Scientist: How does a small helical protein grip a surface where greasy side chains lie among charged ones? That is the problem posed by our target, an ACT-like domain-containing bHLH transcription factor protein from Sesamum.

The target sequence is MDASLYLYKLRLQVEAIQKYYHYLINHIQEVKVDKVAGTEYILVKVRCKKSEELLVSILEAFEEMNVNVVEAKLGNCDNLFRVEAILHPHHHDIDATILHQALLSLIQTQTHT

The starting 78-residue minibinder is SLREILARIARELEREFAAAIRAGDVEEMRSILRIARRLLYEHDSASIFVALAHMRKQFRDFLRRVASGEGGGPSARQ

The two are predicted to dock like this:
Amino acid sequence: MDASLYLYKLRLQVEAIQKYYHYLINHIQEVKVDKVAGTEYILVKVRCKKSEELLVSILEAFEEMNVNVVEAKLGNCDNLFRVEAILHPHHHDIDATILHQALLSLIQTQTHT
Amino acid sequence: SLREILARIARELEREFAAAIRAGDVEEMRSILRIARRLLYEHDSASIFVALAHMRKQFRDFLRRVASGEGGGPSARQ
Repeated sequence: MDASLYLYKLRLQVEAIQKYYHYLINHIQEVKVDKVAGTEYILVKVRCKKSEELLVSILEAFEEMNVNVVEAKLGNCDNLFRVEAILHPHHHDIDATILHQALLSLIQTQTHT
Repeated sequence: SLREILARIARELEREFAAAIRAGDVEEMRSILRIARRLLYEHDSASIFVALAHMRKQFRDFLRRVASGEGGGPSARQ
């Protein structure tokens, strides 16, 4: 009985933490990289803290992957910066997973420092 | 509108950058890149972001050519 109440309370705390974590993810850093079905285009979405160094590092990642920026959307809300870019590879067959990992690494380095 | 002004500035920066490439003027290239980075950070302009990406690619290609000894700017080869 006391053990059952303790487990119930613990479950409620876990659920509250999970809900708060999902809320924070929507207001904290995110990277999405998807190939647009039926095309060579790659769609990139980055949500991060705004800094001049990060903007340049994002461009450096694109350069290393030999992709061109065709179009972009930029936005800023409460010091949280969003970049949406449409990329077109110079060469065929860009691995979106590699680009995703590169962008994640940049974001993690920003938060570490 | 500010969006239209920034788009016009982006095109102007790209034209000036192309001229700097032709002249082999690395200091002017760096200056233009610095201006574009500042404008991007200050205004969150998509036109400046795209222009900066294009100019950075041209700059890398230029430095690669110079480092490989394939000749300097277009004026040196032309």

Colleague: It has to cover the target's L55, L59, V69 and L74, on a helix and neighbouring strands, while accommodating K50, E52, E60 and E63. No binder here has been made or tested, and all structures and outcomes are computed.

Scientist: Take the start as the template, our best design so far. Could the binder swaps A46I, V50D and R56E boost binding?

Colleague: No, predicted binding falls sharply, with no reliable pose. In the template, A46 and V50 rest on the target's A72 and E71, and R56 forms salt bridges with its E60 and E63. The new acids would face acids, so repulsion is plausible, though no swap is isolated.

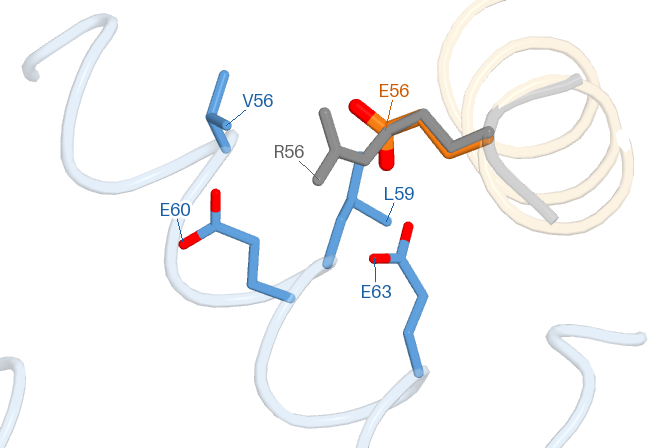
R56E laid onto the earlier pose near target V56, L59, E60 and E63, with the old side chain gray, the new one orange and target residues blue. Here and below, any dashes link polar atoms that lie close in one sampled model; the text goes by what most predictions agree on, which may be fewer bonds.

Scientist: Is the A53M variant a better binder than the template?

Colleague: No, it is predicted to be poorer, and its placement is uncertain. A53, on the binder's third helix, sits against target V69. I infer that methionine needs more room than this spot offers.

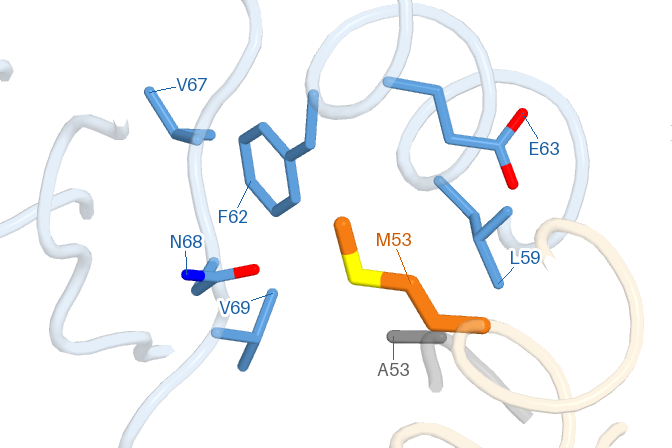
A53M near target L59, F62, E63 and V69.

Scientist: Which way does affinity move with S45V, L52I, H54W and R56V?

Colleague: Steeply downward in the prediction, with no dependable pose. The binder's loop residue S45 only grazes target L74, but L52 lies on target L59 and H54 hydrogen-bonds to the target's V69 backbone. Tryptophan may disturb that bond, and valine cannot replace R56's salt bridges.

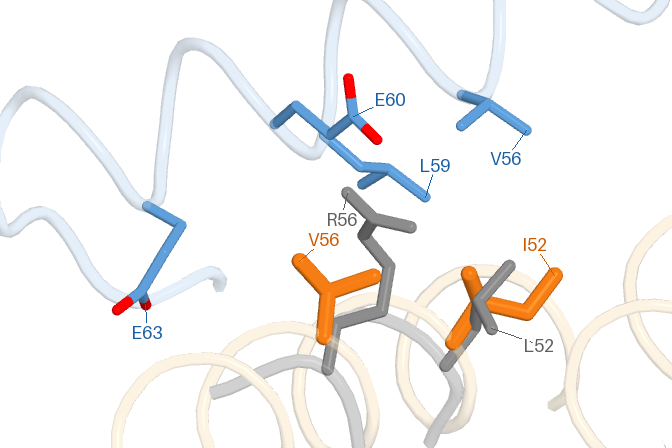
R56V and L52I near target V56, L59, E60 and E63.

Scientist: Could F49Y strengthen binding?

Colleague: No, it likely weakens it greatly, and the binder finds no convincing position. Its F49, on the third helix, nestles among target L59, F62, V69, A72, L74 and V83. Tyrosine adds only a hydroxyl, which probably lacks space or a hydrogen-bond partner in that oily pocket.

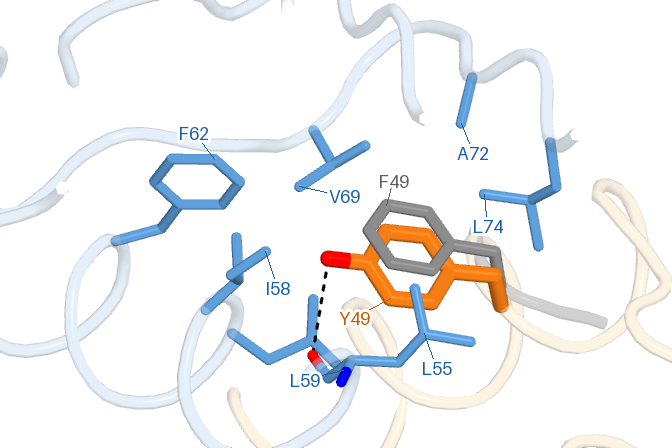
F49Y among target L55, L59, F62, V69, A72 and L74.

Scientist: Is a variant with R37F, F49L, R56Y and K57D better?

Colleague: No, it is predicted to be far poorer, without a settled pose. The binder gives up the charges that pair R37 with target E52 and R56 with target E60 and E63, plus the lysine that hydrogen-bonds to target H90. Leucine may also underfill the pocket.

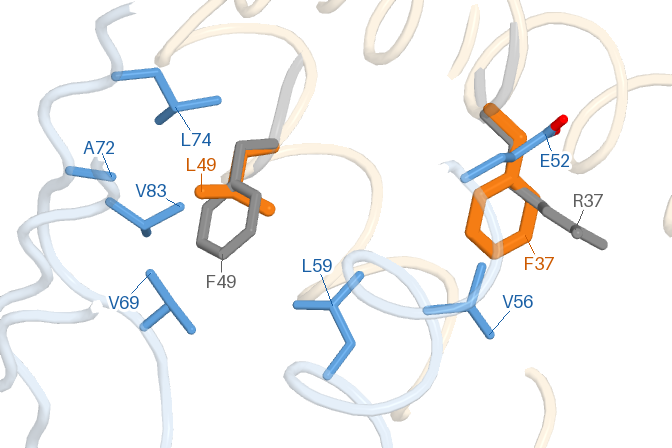
F49L and R37F laid onto the earlier pose near target E52, V56, L59 and L74.

Scientist: Where does affinity go with Y41E, L52F and R60E?

Colleague: Far downward, as computed, and the pose is unreliable. Y41, on the binder's second helix, lies along target K50, S51 and E52, with a backbone hydrogen bond to K50. Binder R60 touches target E63. Both glutamates would approach acids, while phenylalanine might crowd target L59.

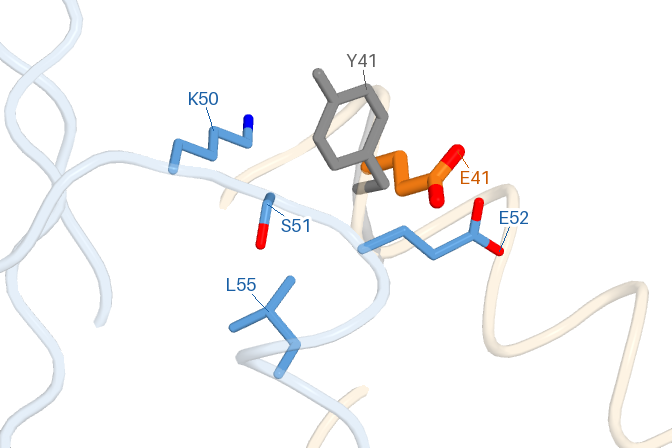
Y41E laid onto the earlier pose near target K50, S51, E52 and L55.

Scientist: Could R37W, F49M and H54L boost binding?

Colleague: No, a large loss is predicted, with no trustworthy pose. Tryptophan cannot form a salt bridge with target E52, and leucine's side chain cannot hydrogen-bond to target V69. Flexible methionine may also fit the pocket less snugly than a ring.

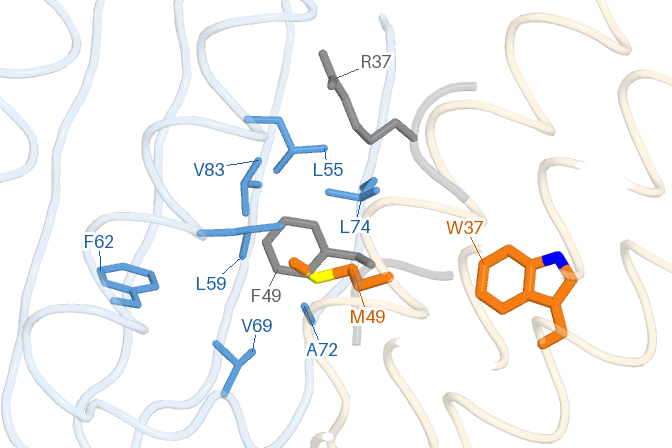
F49M and R37W near target L55, L59, F62, V69 and L74.

Scientist: Does L40R with D44F, A46L and F49G make a better binder?

Colleague: No, a much poorer one in the prediction, with its position unresolved. Glycine would empty the pocket, and arginine brings charge where binder L40 meets target L55 and L74. The binder's loop also gives up D44, which pairs with target K50. Any of these could contribute.

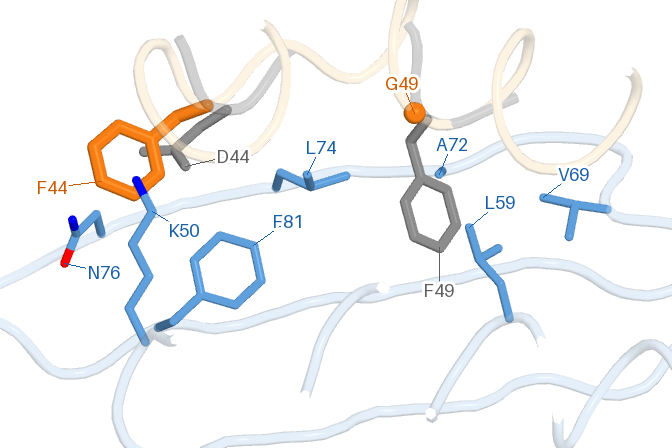
F49G and D44F laid onto the earlier pose near target K50, L59, L74 and F81.

Scientist: Which direction does affinity take with L40I, L52Q and R56E?

Colleague: Sharply downward, as modelled, and no clear pose emerges. Isoleucine keeps binder position 40 greasy, but glutamine puts a polar group by target L59. Glutamate again replaces a salt-bridging arginine with a likely source of repulsion.

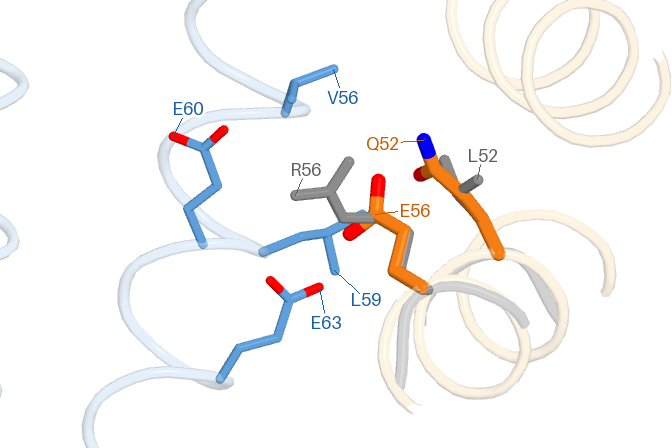
R56E and L52Q laid onto the earlier pose near target V56, L59, E60 and E63.

Scientist: Could Y41F, A46L, V50L and L52W tighten binding?

Colleague: No, they likely loosen it greatly, leaving the placement doubtful. Binder position 41 keeps its ring, while the others add bulk against target A72, E71 and L59. Crowding along the third helix is a reasonable guess, but I cannot assign it to one swap.

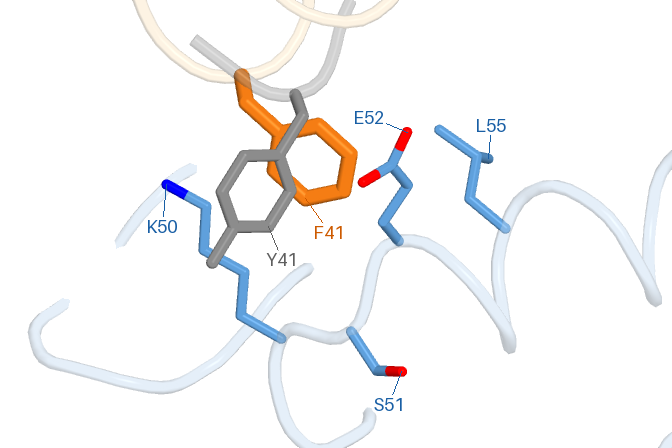
Y41F near target K50, S51, E52 and L55.

Scientist: Is the V50F variant better?

Colleague: No, it is predicted to be far poorer and has no credible pose. The binder's V50 leans on E71 in a target strand. A bulky ring there may stop the helix from lying close.

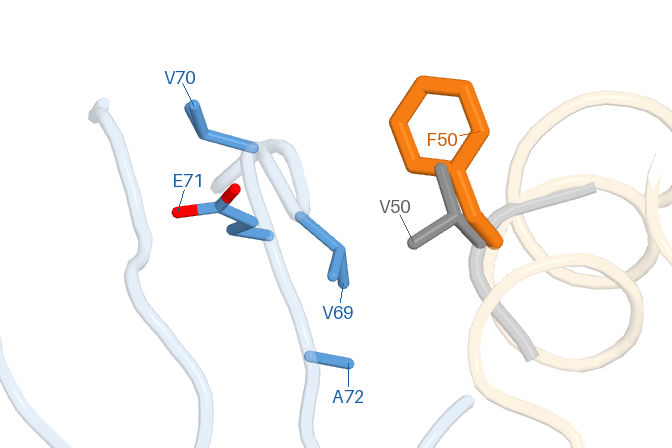
V50F near target V69, V70, E71 and A72.

Scientist: Which way does K57R move affinity?

Colleague: Upward in the prediction, so it becomes the template. The binder's lysine reaches target H90, whereas arginine rests on target N68 and hydrogen-bonds to it and to the V67 backbone. Its broad tip, rich in hydrogen-bond donors, probably suits these polar groups better.

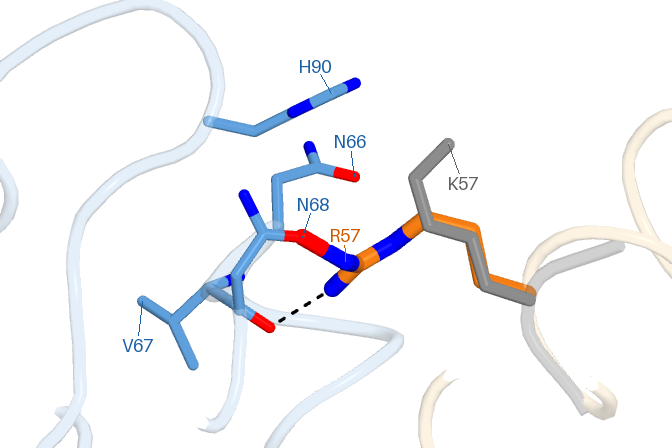
K57R near target N66, V67, N68 and H90.

Scientist: Could R56K boost binding over this template?

Colleague: No, predicted binding drops a long way. Lysine still touches target L59 and forms salt bridges with target E60 and E63. Elsewhere, binder R37 loses its bridge to target E52, while some packing is gained. These contacts don't explain so large a drop, but charge alone seems insufficient.

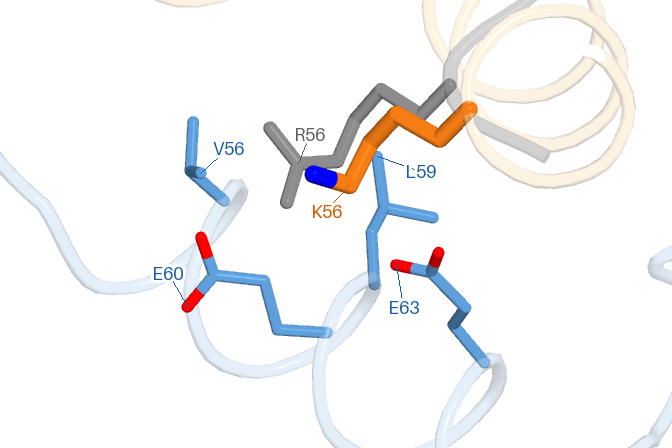
R56K near target V56, L59, E60 and E63.

Scientist: Is V50Y a better binder?

Colleague: No, it is predicted to be much poorer, with no firm pose. A hydroxyl could in principle bond to target E71, the valine's neighbour, but this outcome echoes V50F and suggests too little room for a ring.

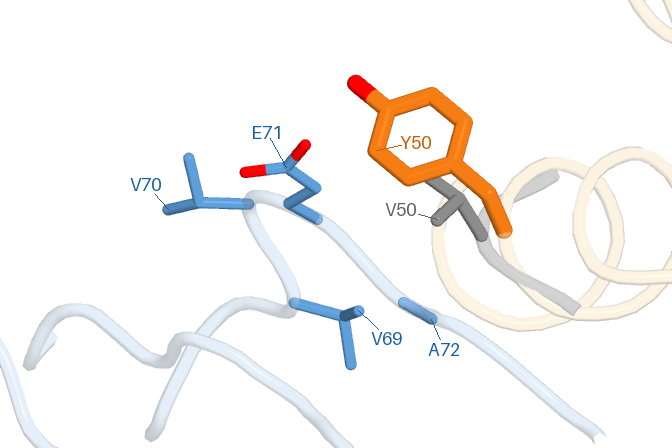
V50Y near target V69, V70, E71 and A72.

Scientist: Where does affinity go with Y41A, D44W, A46D and R57T?

Colleague: Far downward, as computed. Tryptophan spreads over target K50, S51, L55 and F81, and aspartate meets target K73. But alanine leaves the target, threonine loses arginine's hydrogen bonds, and binder R37 loses its salt bridge. Binder F49 also slips off target F62 and V69 toward L55, so the new packing apparently cannot compensate.

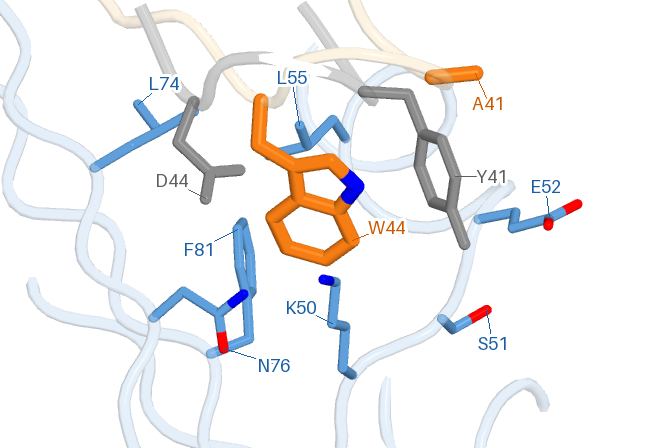
D44W and Y41A near target K50, S51, E52, L55 and F81.

Scientist: Could Y41F, D44P and A46G boost binding?

Colleague: Yes, they likely do, and all three enter the template. The binder loses its backbone hydrogen bond and salt bridge to target K50, but phenylalanine reaches target F81 and proline lies on target L74, G75 and F81. Glycine, like the alanine, makes only glancing contact, and binder R57 gains a hydrogen bond to target H90. A better nonpolar fit may explain the gain, though credit belongs to the set.

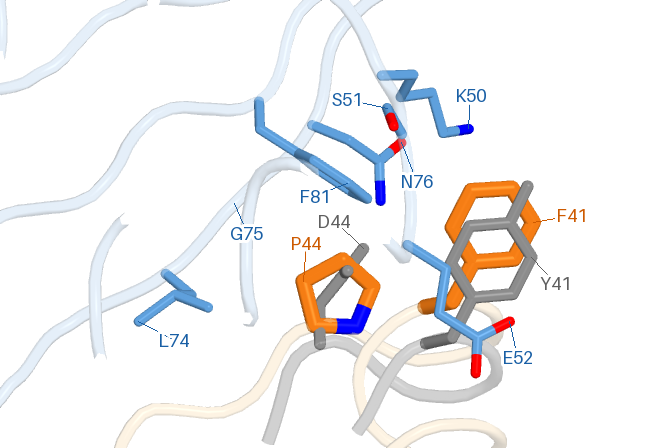
Y41F and D44P near target K50, S51, E52, L74, G75 and F81.

Scientist: Is a variant with R37S, P44N and R60D better than that?

Colleague: No, it is predicted to be far poorer. Serine scarcely reaches target E52, and aspartate puts a like charge beside target E63, so both arginines' salt bridges go. Asparagine hydrogen-bonds to target K50 but gives up proline's packing on G75 and F81, probably a poor trade.

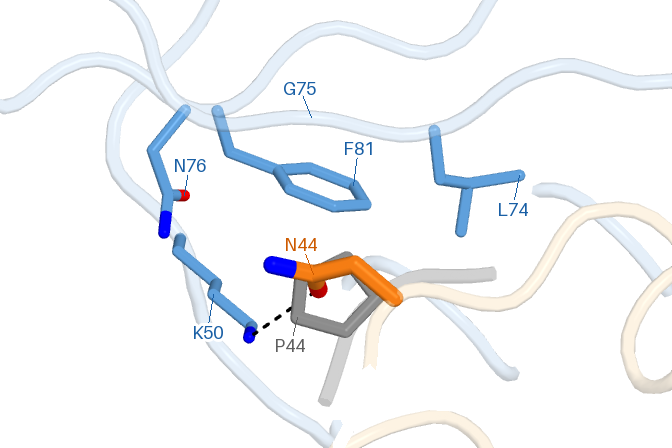
P44N near target K50, L74, G75, N76 and F81.

Scientist: Which way does G24N move affinity?

Colleague: Essentially nowhere in the prediction, so the template stays. Neither residue in this binder loop makes lasting contact with the target.

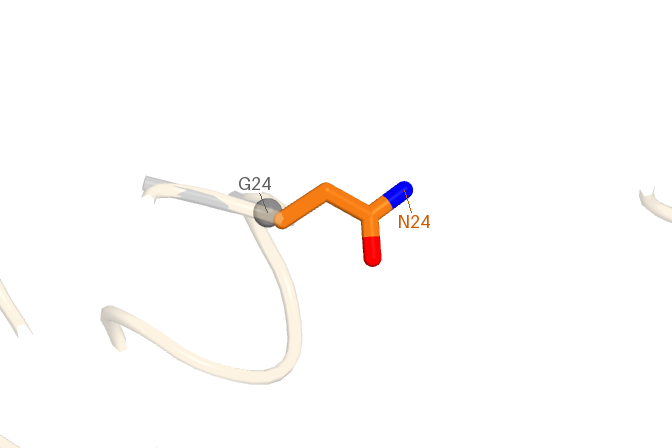
G24N, with no target residue close enough to draw.

Scientist: Could A18R, E27R, R37Q and L40V boost binding?

Colleague: Yes, predicted binding improves, and all four are kept. Glutamine trades the salt bridge to target E52 for a hydrogen bond and still lies on target V56. Valine keeps target L55 but leaves L74, while binder F49 gains L55. The new arginines make no steady target contact, though their charge might act at a distance. The contacts don't single out a cause.

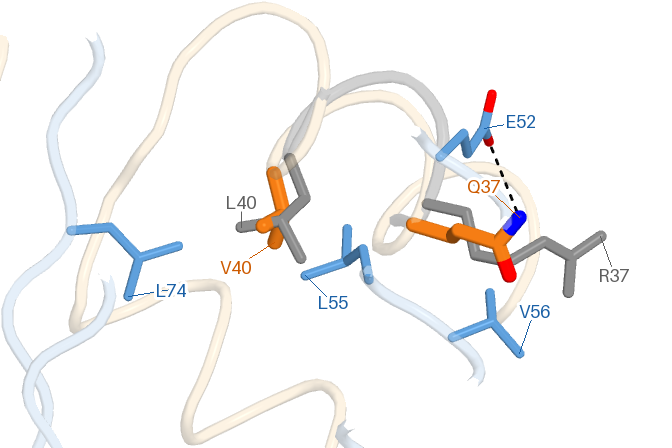
R37Q and L40V near target E52, L55, V56 and L74.

Scientist: Which design is best overall?

Colleague: That one, predicted to bind far better than the start and with a confidently modelled interface. It carries A18R, E27R, R37Q, L40V, Y41F, D44P, A46G and K57R.

Its sequence is SLREILARIARELEREFRAAIRAGDVREMRSILRIAQRLVFEHPSGSIFVALAHMRRQFRDFLRRVASGEGGGPSARQ

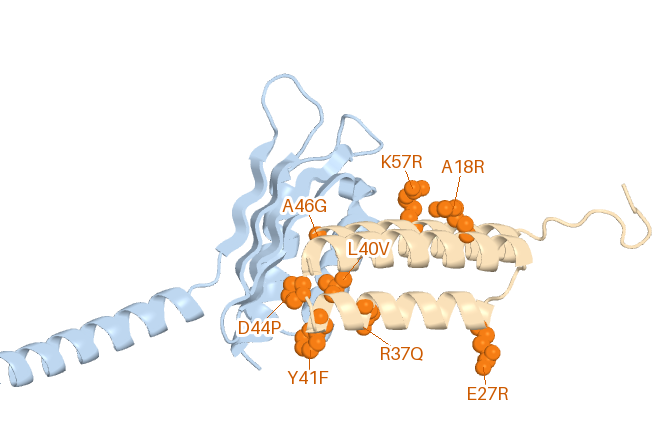
The final complex, with the target pale blue, the binder pale orange and side chains that differ from the start as orange spheres.

Scientist: So what does this target want from a binder?

Colleague: The predictions favor phenylalanine at binder position 49, filling the nonpolar pocket between the target's helix and strands. Around it they favor the binder's compact V50 and A53, with L52 on target L59 and H54 bonded to the target's V69 backbone. Arginine suits binder positions 56 and 60, by target E63, and position 57, by target N68.

At the other end, they favor the binder's F41 and P44 over the target's K50 loop and F81, V40 against target L55, and Q37 hydrogen-bonded to target E52, though these swaps arrive only in groups. The things to avoid are a hydroxyl at binder position 49, rings at 50, methionine at 53, lysine at 56 and, less directly shown, acids facing the target's glutamates.